Interviewer: A tyrosine lies among phenylalanines and charged side chains on the strands of our target, trigger factor from Paracoccaceae, and a nanobody is modelled against that surface.

The target sequence: MPELADFEGAWRIERIVRNAIGEDATFAGAARFVREGDVLRLTEAGQMRIGAQSFHAERQYLWQQDGGLIRLNFDDGRFFHAFDPAAPAPQAHHDCAPDLYRVGYDFSHWPDWRAEWHVTGPRKDYRMCSSYFRDAA

The starting nanobody: QVQLVESGGALVQPGGSLRLSCAASGFSVKNQTVRWYRQAPGKEREWVAGMDDLGGEKSYEDSVKGRFTISRDDARNTVYLQMNSLKPEDTAVYYCNVEADRDYWGQGTQVTVSS

The two are predicted to dock like this:
């Protein structure tokens, strides 16, 4: 099982969105966890493809230890979710009424790992799988 | 009474900065996908920047990447576009769009970049 410090460094990301209501999407890019005191700042950036269109996309989260949990905040400090990295199949959710964001993590092939989201709501029904691969550098 | 109102457009010299605002009334921007578009004279409206409903993911058209930043202030019910290192080709009417119970559009704010 990984500890917070084990995420530090560079990662390659592949992401696939399968959408029941709207368009599918793909994303390919890089992630970096950088230590800022007690927090790891995760920065993800790359190219997102939706149909024939391509865009630069980026996001940031703040990861930190919170007791036995890893806690994620958005870069503006709002709480996102927390998960137990020691659980066999770590799960969490984020309630953002009227939408529900559920996530499962898979660390069984560490250092490769995955996060799979299932997002449901009145105008949403999609699954997003993000796969992270450790960079050699 | 449902509306989006853009503001902050101005005449600015190349290399300058502007911050556009898009204030919503009658509905909430919280948890909604938000986007900025622009339309230059004689051209079709083009997508410029977007932010997903959680506010965690931001997307940019290649010509503005690294210069423009989209943000959202849920407490003020307002979307922003910070525009730095402005170029003459950024001259356009800028529109905000919010995907809520339906698509809402503002009436636009003019940005002119000229020496």
């Amino acid at each position: 099982m990984p500890e917070l410090a084990d995420f530090e460094g560079a990662w390659r990301i592949e992401r696939i969105v399968r959408n029941a209501i709207g368009e599918d999407a793909t994303f390919a890019g890089a992630a970096r966890f950088v230590r800022e005191g007690d927090v790891l700042r995760l920065t993800e950036a790359g190219q997102m493809r939706i149909g024939a269109q391509s865009f630069h996309a980026e996001r940031q989260y703040l990861w930190q230890q919170d007791g036995g949990l890893i806690r994620l905040n958005f870069d503006d400090g709002r709480f996102f979710h927390a998960f137990d990295p020691a659980a066999p199949a770590p799960q969490a959710h984020h309630d953002c009424a009227p939408d529900l964001y559920r996530v499962g993590y898979d660390f069984s092939h560490w250092p490769d790992w995955r996060a799979e989201w299932h997002v449901t709501g009145p105008r949403k029904d999609y699954r997003m799988c993000s796969s992270y691969f450790r960079d050699a550098a | 009474q449902v509306q989006l109102v853009e503001s902050g457009g101005a005449l600015v010299q190349p290399g300058g900065s502007l911050r556009l605002s898009c204030a919503a009334s009658g509905f909430s921007v919280k948890n909604q996908t938000v986007r900025w578009y622009r339309q230059a004279p004689g051209k079709e409206r083009e997508w410029v920047a977007g932010m997903d409903d959680l506010g965690g993911e931001k997307s940019y058209e290649d010509s503005v990447k690294g210069r423009f930043t989209i943000s959202r202030d849920d407490a003020r019910n307002t979307v922003y576009l910070q525009m730095n290192s402005l170029k003459p080709e950024d001259t356009a009417v800028y529109y905000c769009n919010v995907e809520a119970d339906r698509d809402y559009w503002g009436q636009g704010t003019q940005v002119t970049v000229s020496s």

How do they meet?

Designer: Every structure and outcome here is a computer prediction, with nothing measured. Numbering runs sequentially along each chain, without an antibody scheme.

Most contacts come from the binder's CDR2 loop. Its D53 hydrogen-bonds to that tyrosine, target Y101, and forms a salt bridge with target K124. Binder L54 nestles among target F74, F80, H94, C96 and Y101. The backbones of binder K58 and Y60 pair with those of target E58 and H56, like neighbouring strands in a sheet.

Interviewer: What happens with D53->V + L54->Y in the binder?

Designer: Predicted affinity decreases sharply against the starting design, our baseline. The mutant has no reliable placement, so its contacts are unknown. Valine cannot make the aspartate's polar bonds, and tyrosine may crowd the leucine's niche, but either change could be responsible.

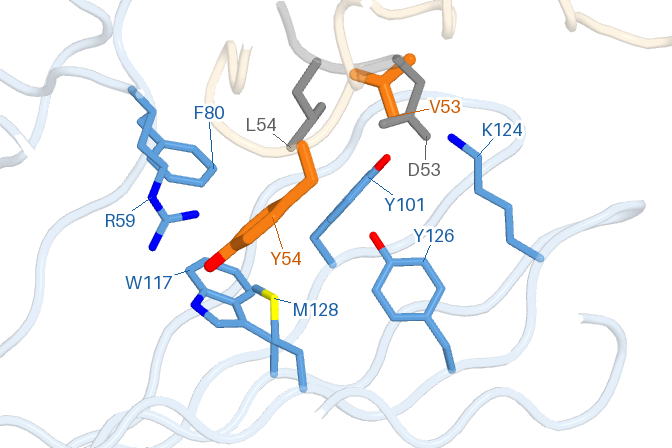
D53->V + L54->Y near target F80, Y101 and K124, with old side chains gray, new ones orange and target residues blue. Each close-up shows one of several predicted models, with close polar atoms joined by dashes; a bond that most other predictions lack is treated as absent in the text.

Interviewer: And G56->L, in the same loop?

Designer: Predicted affinity increases, and this mutant becomes the baseline. Glycine only grazes the target, whereas leucine rests against target R59, Y61 and F74, probably filling vacant space with a nonpolar side chain. Binder E57 also gains a salt bridge to target R59, though binder L54 loses a backbone hydrogen bond to target R78.

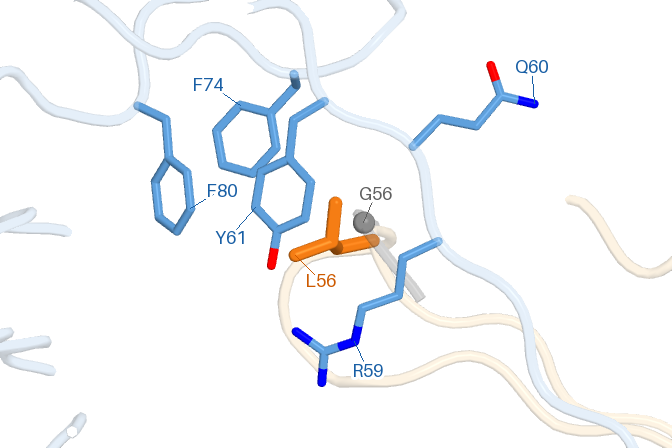
G56->L beside target R59, Y61, F74 and F80.

Interviewer: How about N31->V + E57->Q?

Designer: There is a large decrease in predicted affinity. In CDR1, valine keeps the asparagine's contacts with target C96 and K124 and adds target Y101. Glutamine trades the salt bridge with target R59 for a hydrogen bond to target R15. The binder shifts, and its D53 loses the hydrogen bond to target Y101. The missing charge is a plausible cause, though the pair doesn't isolate it.

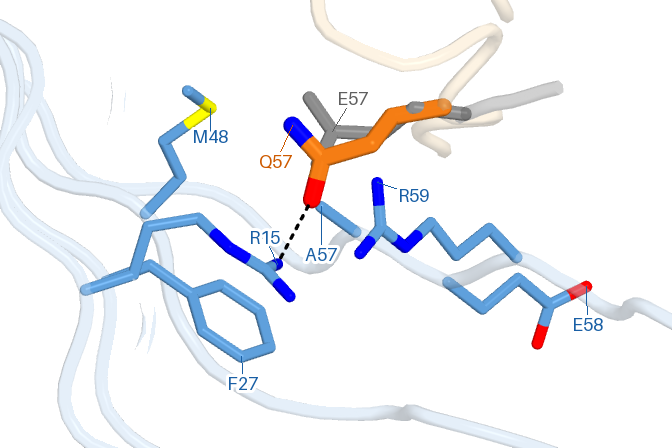
E57->Q with target R15, A57 and R59.

Interviewer: What does E57->Y do alone?

Designer: It decreases predicted affinity steeply. The ring hydrogen-bonds to target R15 and spreads over target F27, M48 and A57 through R59, but the salt bridge is gone. I infer that a negative charge beside target R59 is worth more than the added surface.

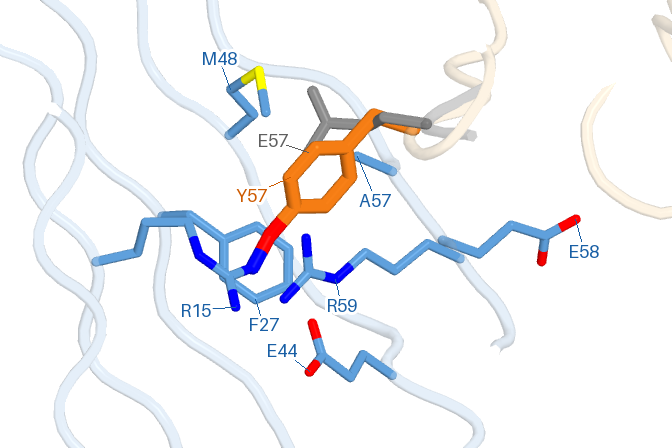
E57->Y among target R15, F27, M48 and R59.

Interviewer: Suppose we take D53->W + E57->W.

Designer: Predicted affinity decreases greatly, and no dependable complex emerges. The two acids bridge to target K124 and R59 in the baseline. Tryptophan can replace neither bridge, and its bulk may be hard to accommodate.

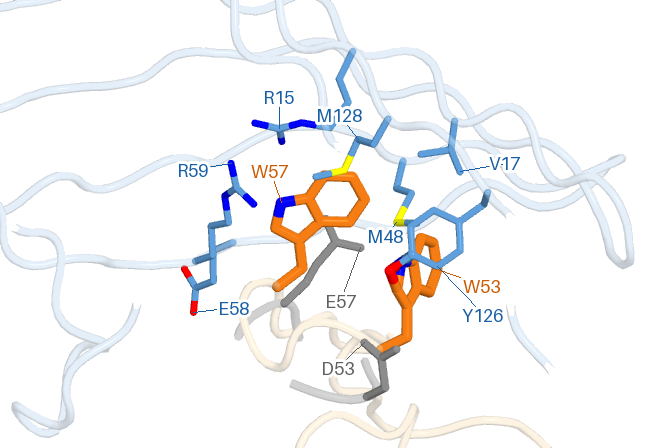
D53->W + E57->W near target R15, M48, R59 and Y126.

Interviewer: What about D52->E + L56->Y?

Designer: That pair also brings a large decrease in predicted affinity. In the baseline, CDR2's D52 only brushes target R59, while binder L56 lies against target R59, Y61 and F74. Both replacements are larger and might crowd the loop, but the mutant's position is too uncertain to tell.

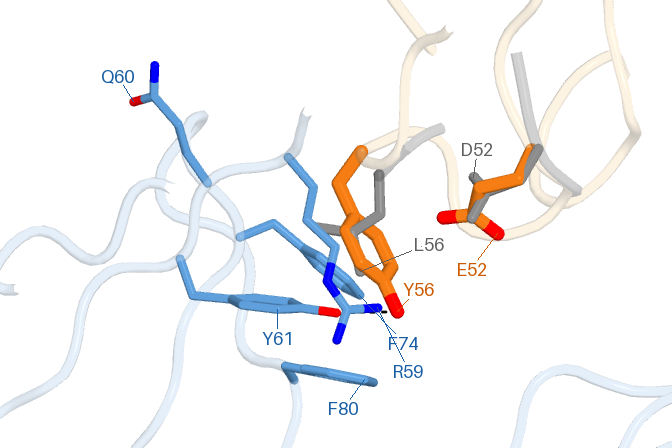
D52->E + L56->Y with target R59, Y61 and F74.

Interviewer: And D53->W + A100->Q?

Designer: Predicted affinity decreases heavily, again without a trustworthy arrangement. Binder A100, in CDR3, hardly reaches target R123, whereas binder D53 bonds to target Y101 and K124. That makes the tryptophan my suspect, although the glutamine could contribute.

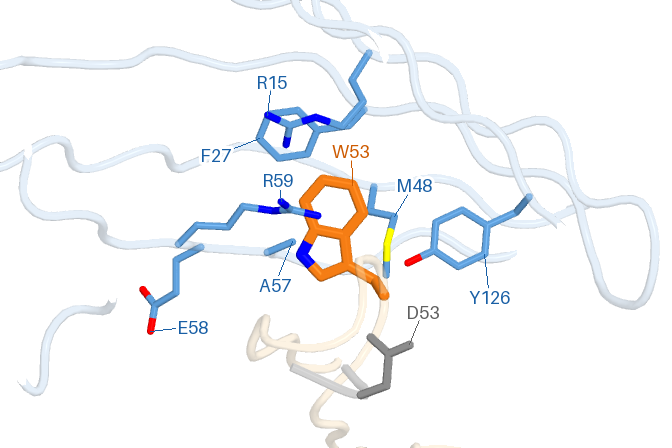
D53->W, overlaid on the earlier design's pose, with target R15, R59 and Y126.

Interviewer: How does L56->Y fare by itself?

Designer: The decrease in predicted affinity is large. Tyrosine keeps the contact with target F74 but gives up target R59 and Y61, and a new hydrogen bond from binder D53 to target Y126 doesn't compensate. A branched aliphatic side chain seems to fit here better than a long ring with a polar tip.

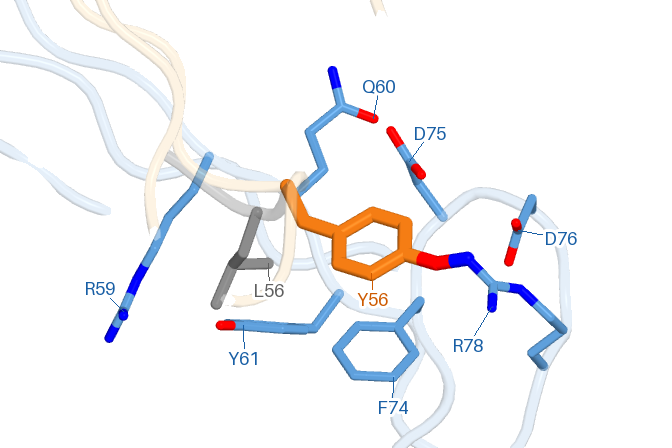
L56->Y beside target R59, Y61 and F74.

Interviewer: What comes of D52->A?

Designer: Predicted affinity decreases sharply. Aspartate merely skims target R59, alanine makes no lasting contact, and the binder's framework W47 loses a contact with target I50. Those differences hardly explain the result. The aspartate may help shape CDR2, but that is conjecture.

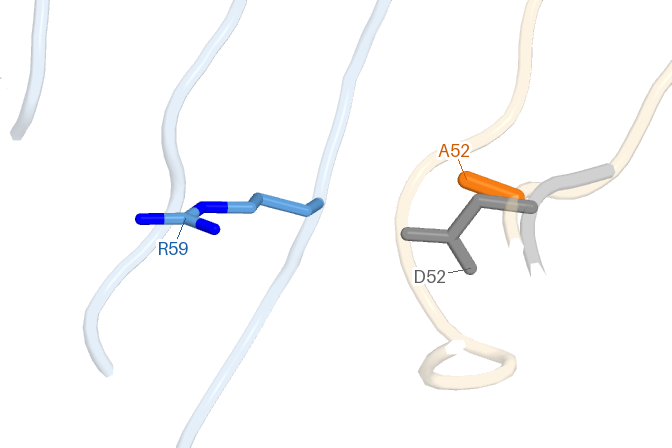
D52->A next to target R59.

Interviewer: And D52->W?

Designer: Here predicted affinity decreases too, though less severely. Tryptophan reaches target V17 and Y126, and CDR1 gains contacts with target C96 and D99. Meanwhile binder L54 loses its packing against target F80, as does binder E57 against target R59. The new contacts apparently cost more useful ones.

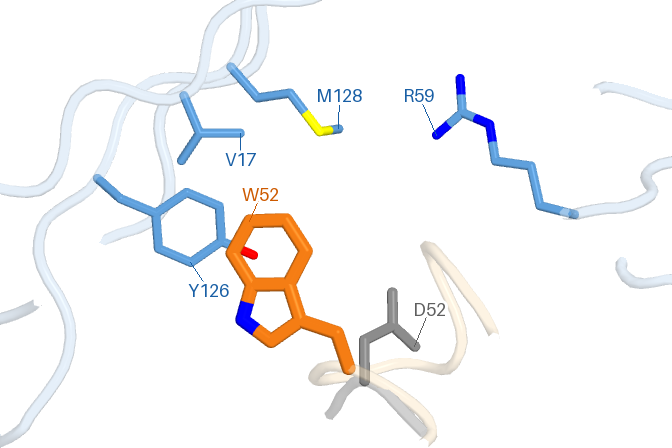
D52->W with target V17, R59 and Y126.

Interviewer: What about L54->F + L56->F?

Designer: Predicted affinity is essentially unchanged, so the baseline keeps its leucines. The binder shifts, and both positions leave the patch around target F74. Binder F54 meets target V17, I50 and Y126, while binder F56 settles by target R15, F27, M48 and R59. Binder D53 loses its bonds to target Y101 and K124. This looks like an alternative fit, so it doesn't show that rings suit the original niches.

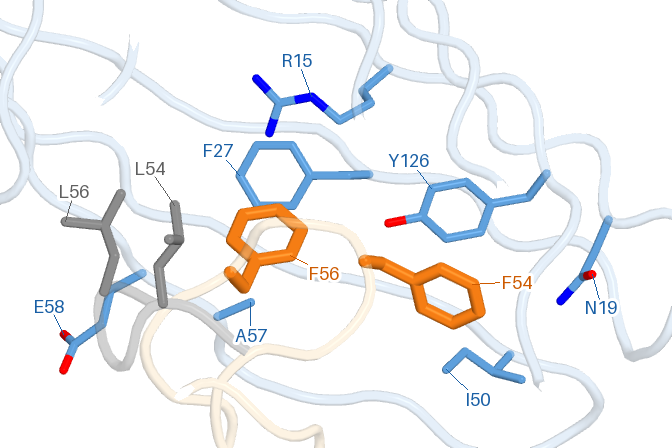
L54->F + L56->F, with the old binder overlaid on the new pose, near target R15, F27, I50 and Y126.

Interviewer: How does L54->V compare?

Designer: It greatly decreases predicted affinity. Valine still touches target F74 and Y101 but misses target F80, and binder E57 loses its salt bridge. Being nonpolar seems insufficient here without leucine's reach.

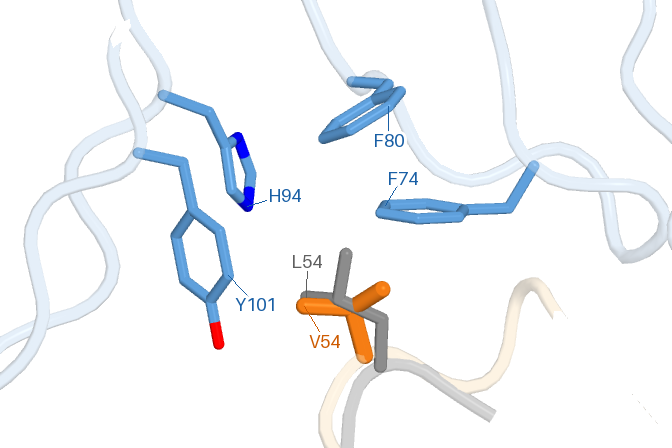
L54->V among target F74, F80, H94 and Y101.

Interviewer: Over in CDR3, what does D101->Y do?

Designer: Predicted affinity decreases steeply, and the binder finds no convincing placement. Its aspartate makes only glancing contact with target R123, so packing explains little. Attraction between their opposite charges may matter even so.

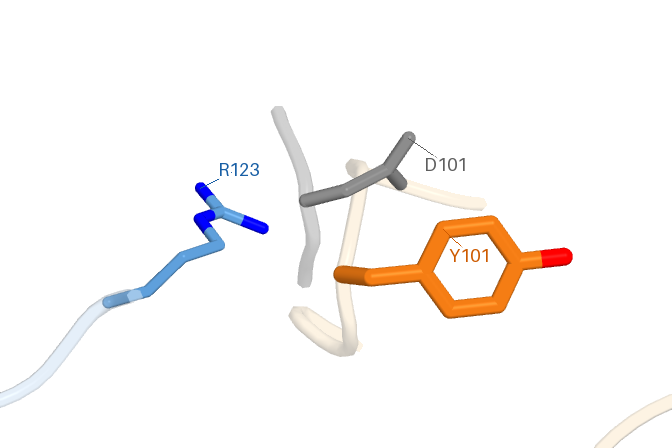
Binder D101->Y near target R123.

Interviewer: And Q32->K + T33->P, in CDR1?

Designer: Together they increase predicted affinity, and both join G56->L in the baseline. Neither position holds a steady contact before or after. Elsewhere, binder L54 regains its backbone hydrogen bond to target R78 and its contact with target C96, and binder S59 meets target F55. Binder W47 leaves target I50, and binder D53 stops packing against target K124 while keeping the salt bridge. Proline restricts the backbone and might help seat the neighbouring loop, but neither change can be credited alone.

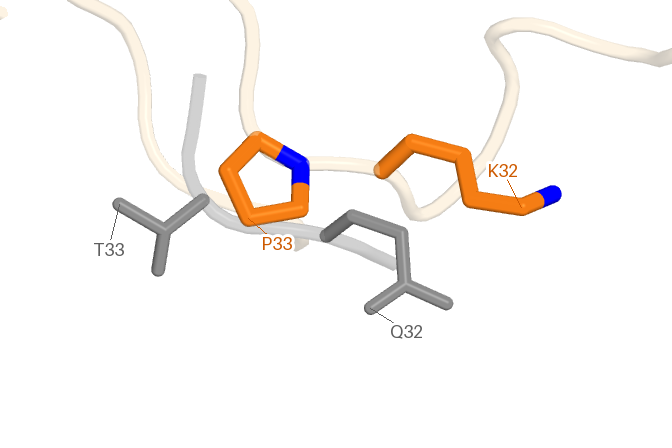
Q32->K + T33->P, with no target residue near enough to draw.

Interviewer: From there, what happens with D53->R + L56->F?

Designer: A large decrease in predicted affinity follows, with no reliable complex to inspect. Arginine puts a positive charge where aspartate pairs with target K124. Phenylalanine replaces a leucine now surrounded by target R59, Y61, F74 and F80. Repulsion, crowding or both could be at work.

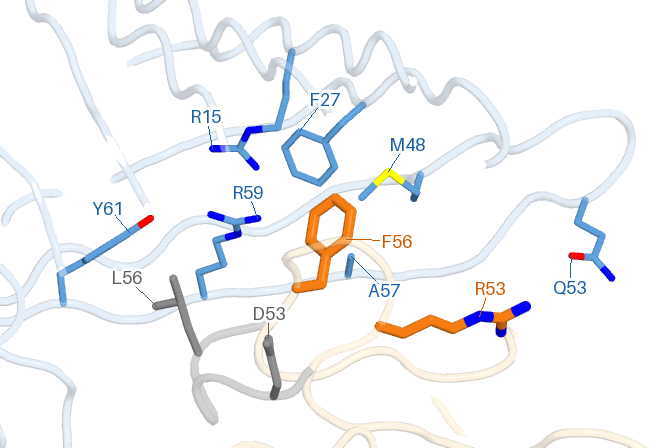
D53->R + L56->F, overlaid on the earlier design's pose, with target R15, F27, R59 and Y61.

Interviewer: How about D101->N?

Designer: Predicted affinity decreases sharply, and the placement becomes uncertain. In this baseline, binder D101 has a backbone hydrogen bond with target R123. Asparagine is nearly the same size but neutral, so together with the tyrosine mutant it suggests that the charge matters.

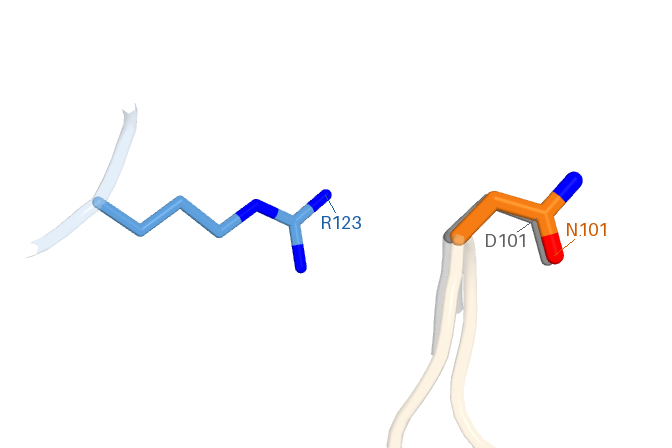
D101->N, overlaid on the earlier design's pose, beside target R123.

Interviewer: And K58->R, in CDR2?

Designer: That change decreases predicted affinity by a wide margin. Arginine preserves the backbone pairing with target E58 and adds a salt bridge to target D75. However, the binder shifts: its L54 loses target F74 and R78, and its E57 loses the bridge to target R59. The new attraction may draw the loop out of place.

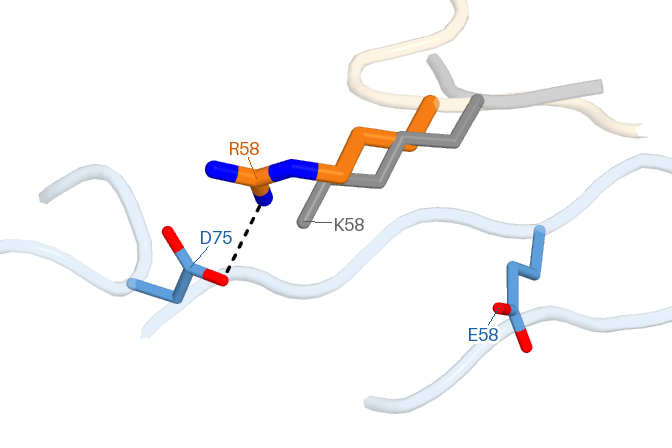
Binder K58->R with target E58 and D75.

Interviewer: Which design comes out best overall?

Designer: The one carrying G56->L + Q32->K + T33->P, with a large increase in predicted affinity over the start and a confidently modelled interface.

Its sequence: QVQLVESGGALVQPGGSLRLSCAASGFSVKNKPVRWYRQAPGKEREWVAGMDDLGLEKSYEDSVKGRFTISRDDARNTVYLQMNSLKPEDTAVYYCNVEADRDYWGQGTQVTVSS

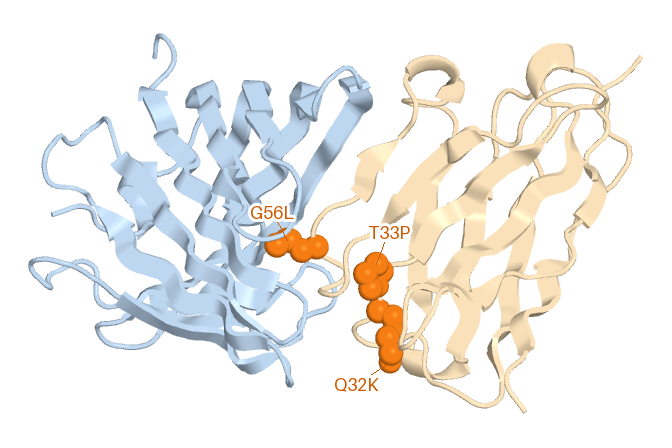
The whole final complex, with the target pale blue, the binder pale orange and side chains that differ from the start as orange spheres.

Interviewer: So what does this target want from a binder?

Designer: The predictions favor an interface carried by CDR2, with leucines at binder positions 54 and 56 against the aromatic patch around target F74 and F80. Binder K58 and Y60 align it through backbone pairing with the target strand.

They also favor acids facing the target's basic residues: binder E57 by target R59, binder D101 by target R123, and probably binder D53 by target K124, although D53 is never changed alone. Binder D52 and the K32 and P33 pair are favored despite little or no contact, perhaps because they support the loops.

The things to avoid are removing those charges, shortening binder L54, and putting tyrosine at binder position 56 or arginine at 58. In these models, extra contacts tend not to help when they displace the leucine packing or the existing salt bridges.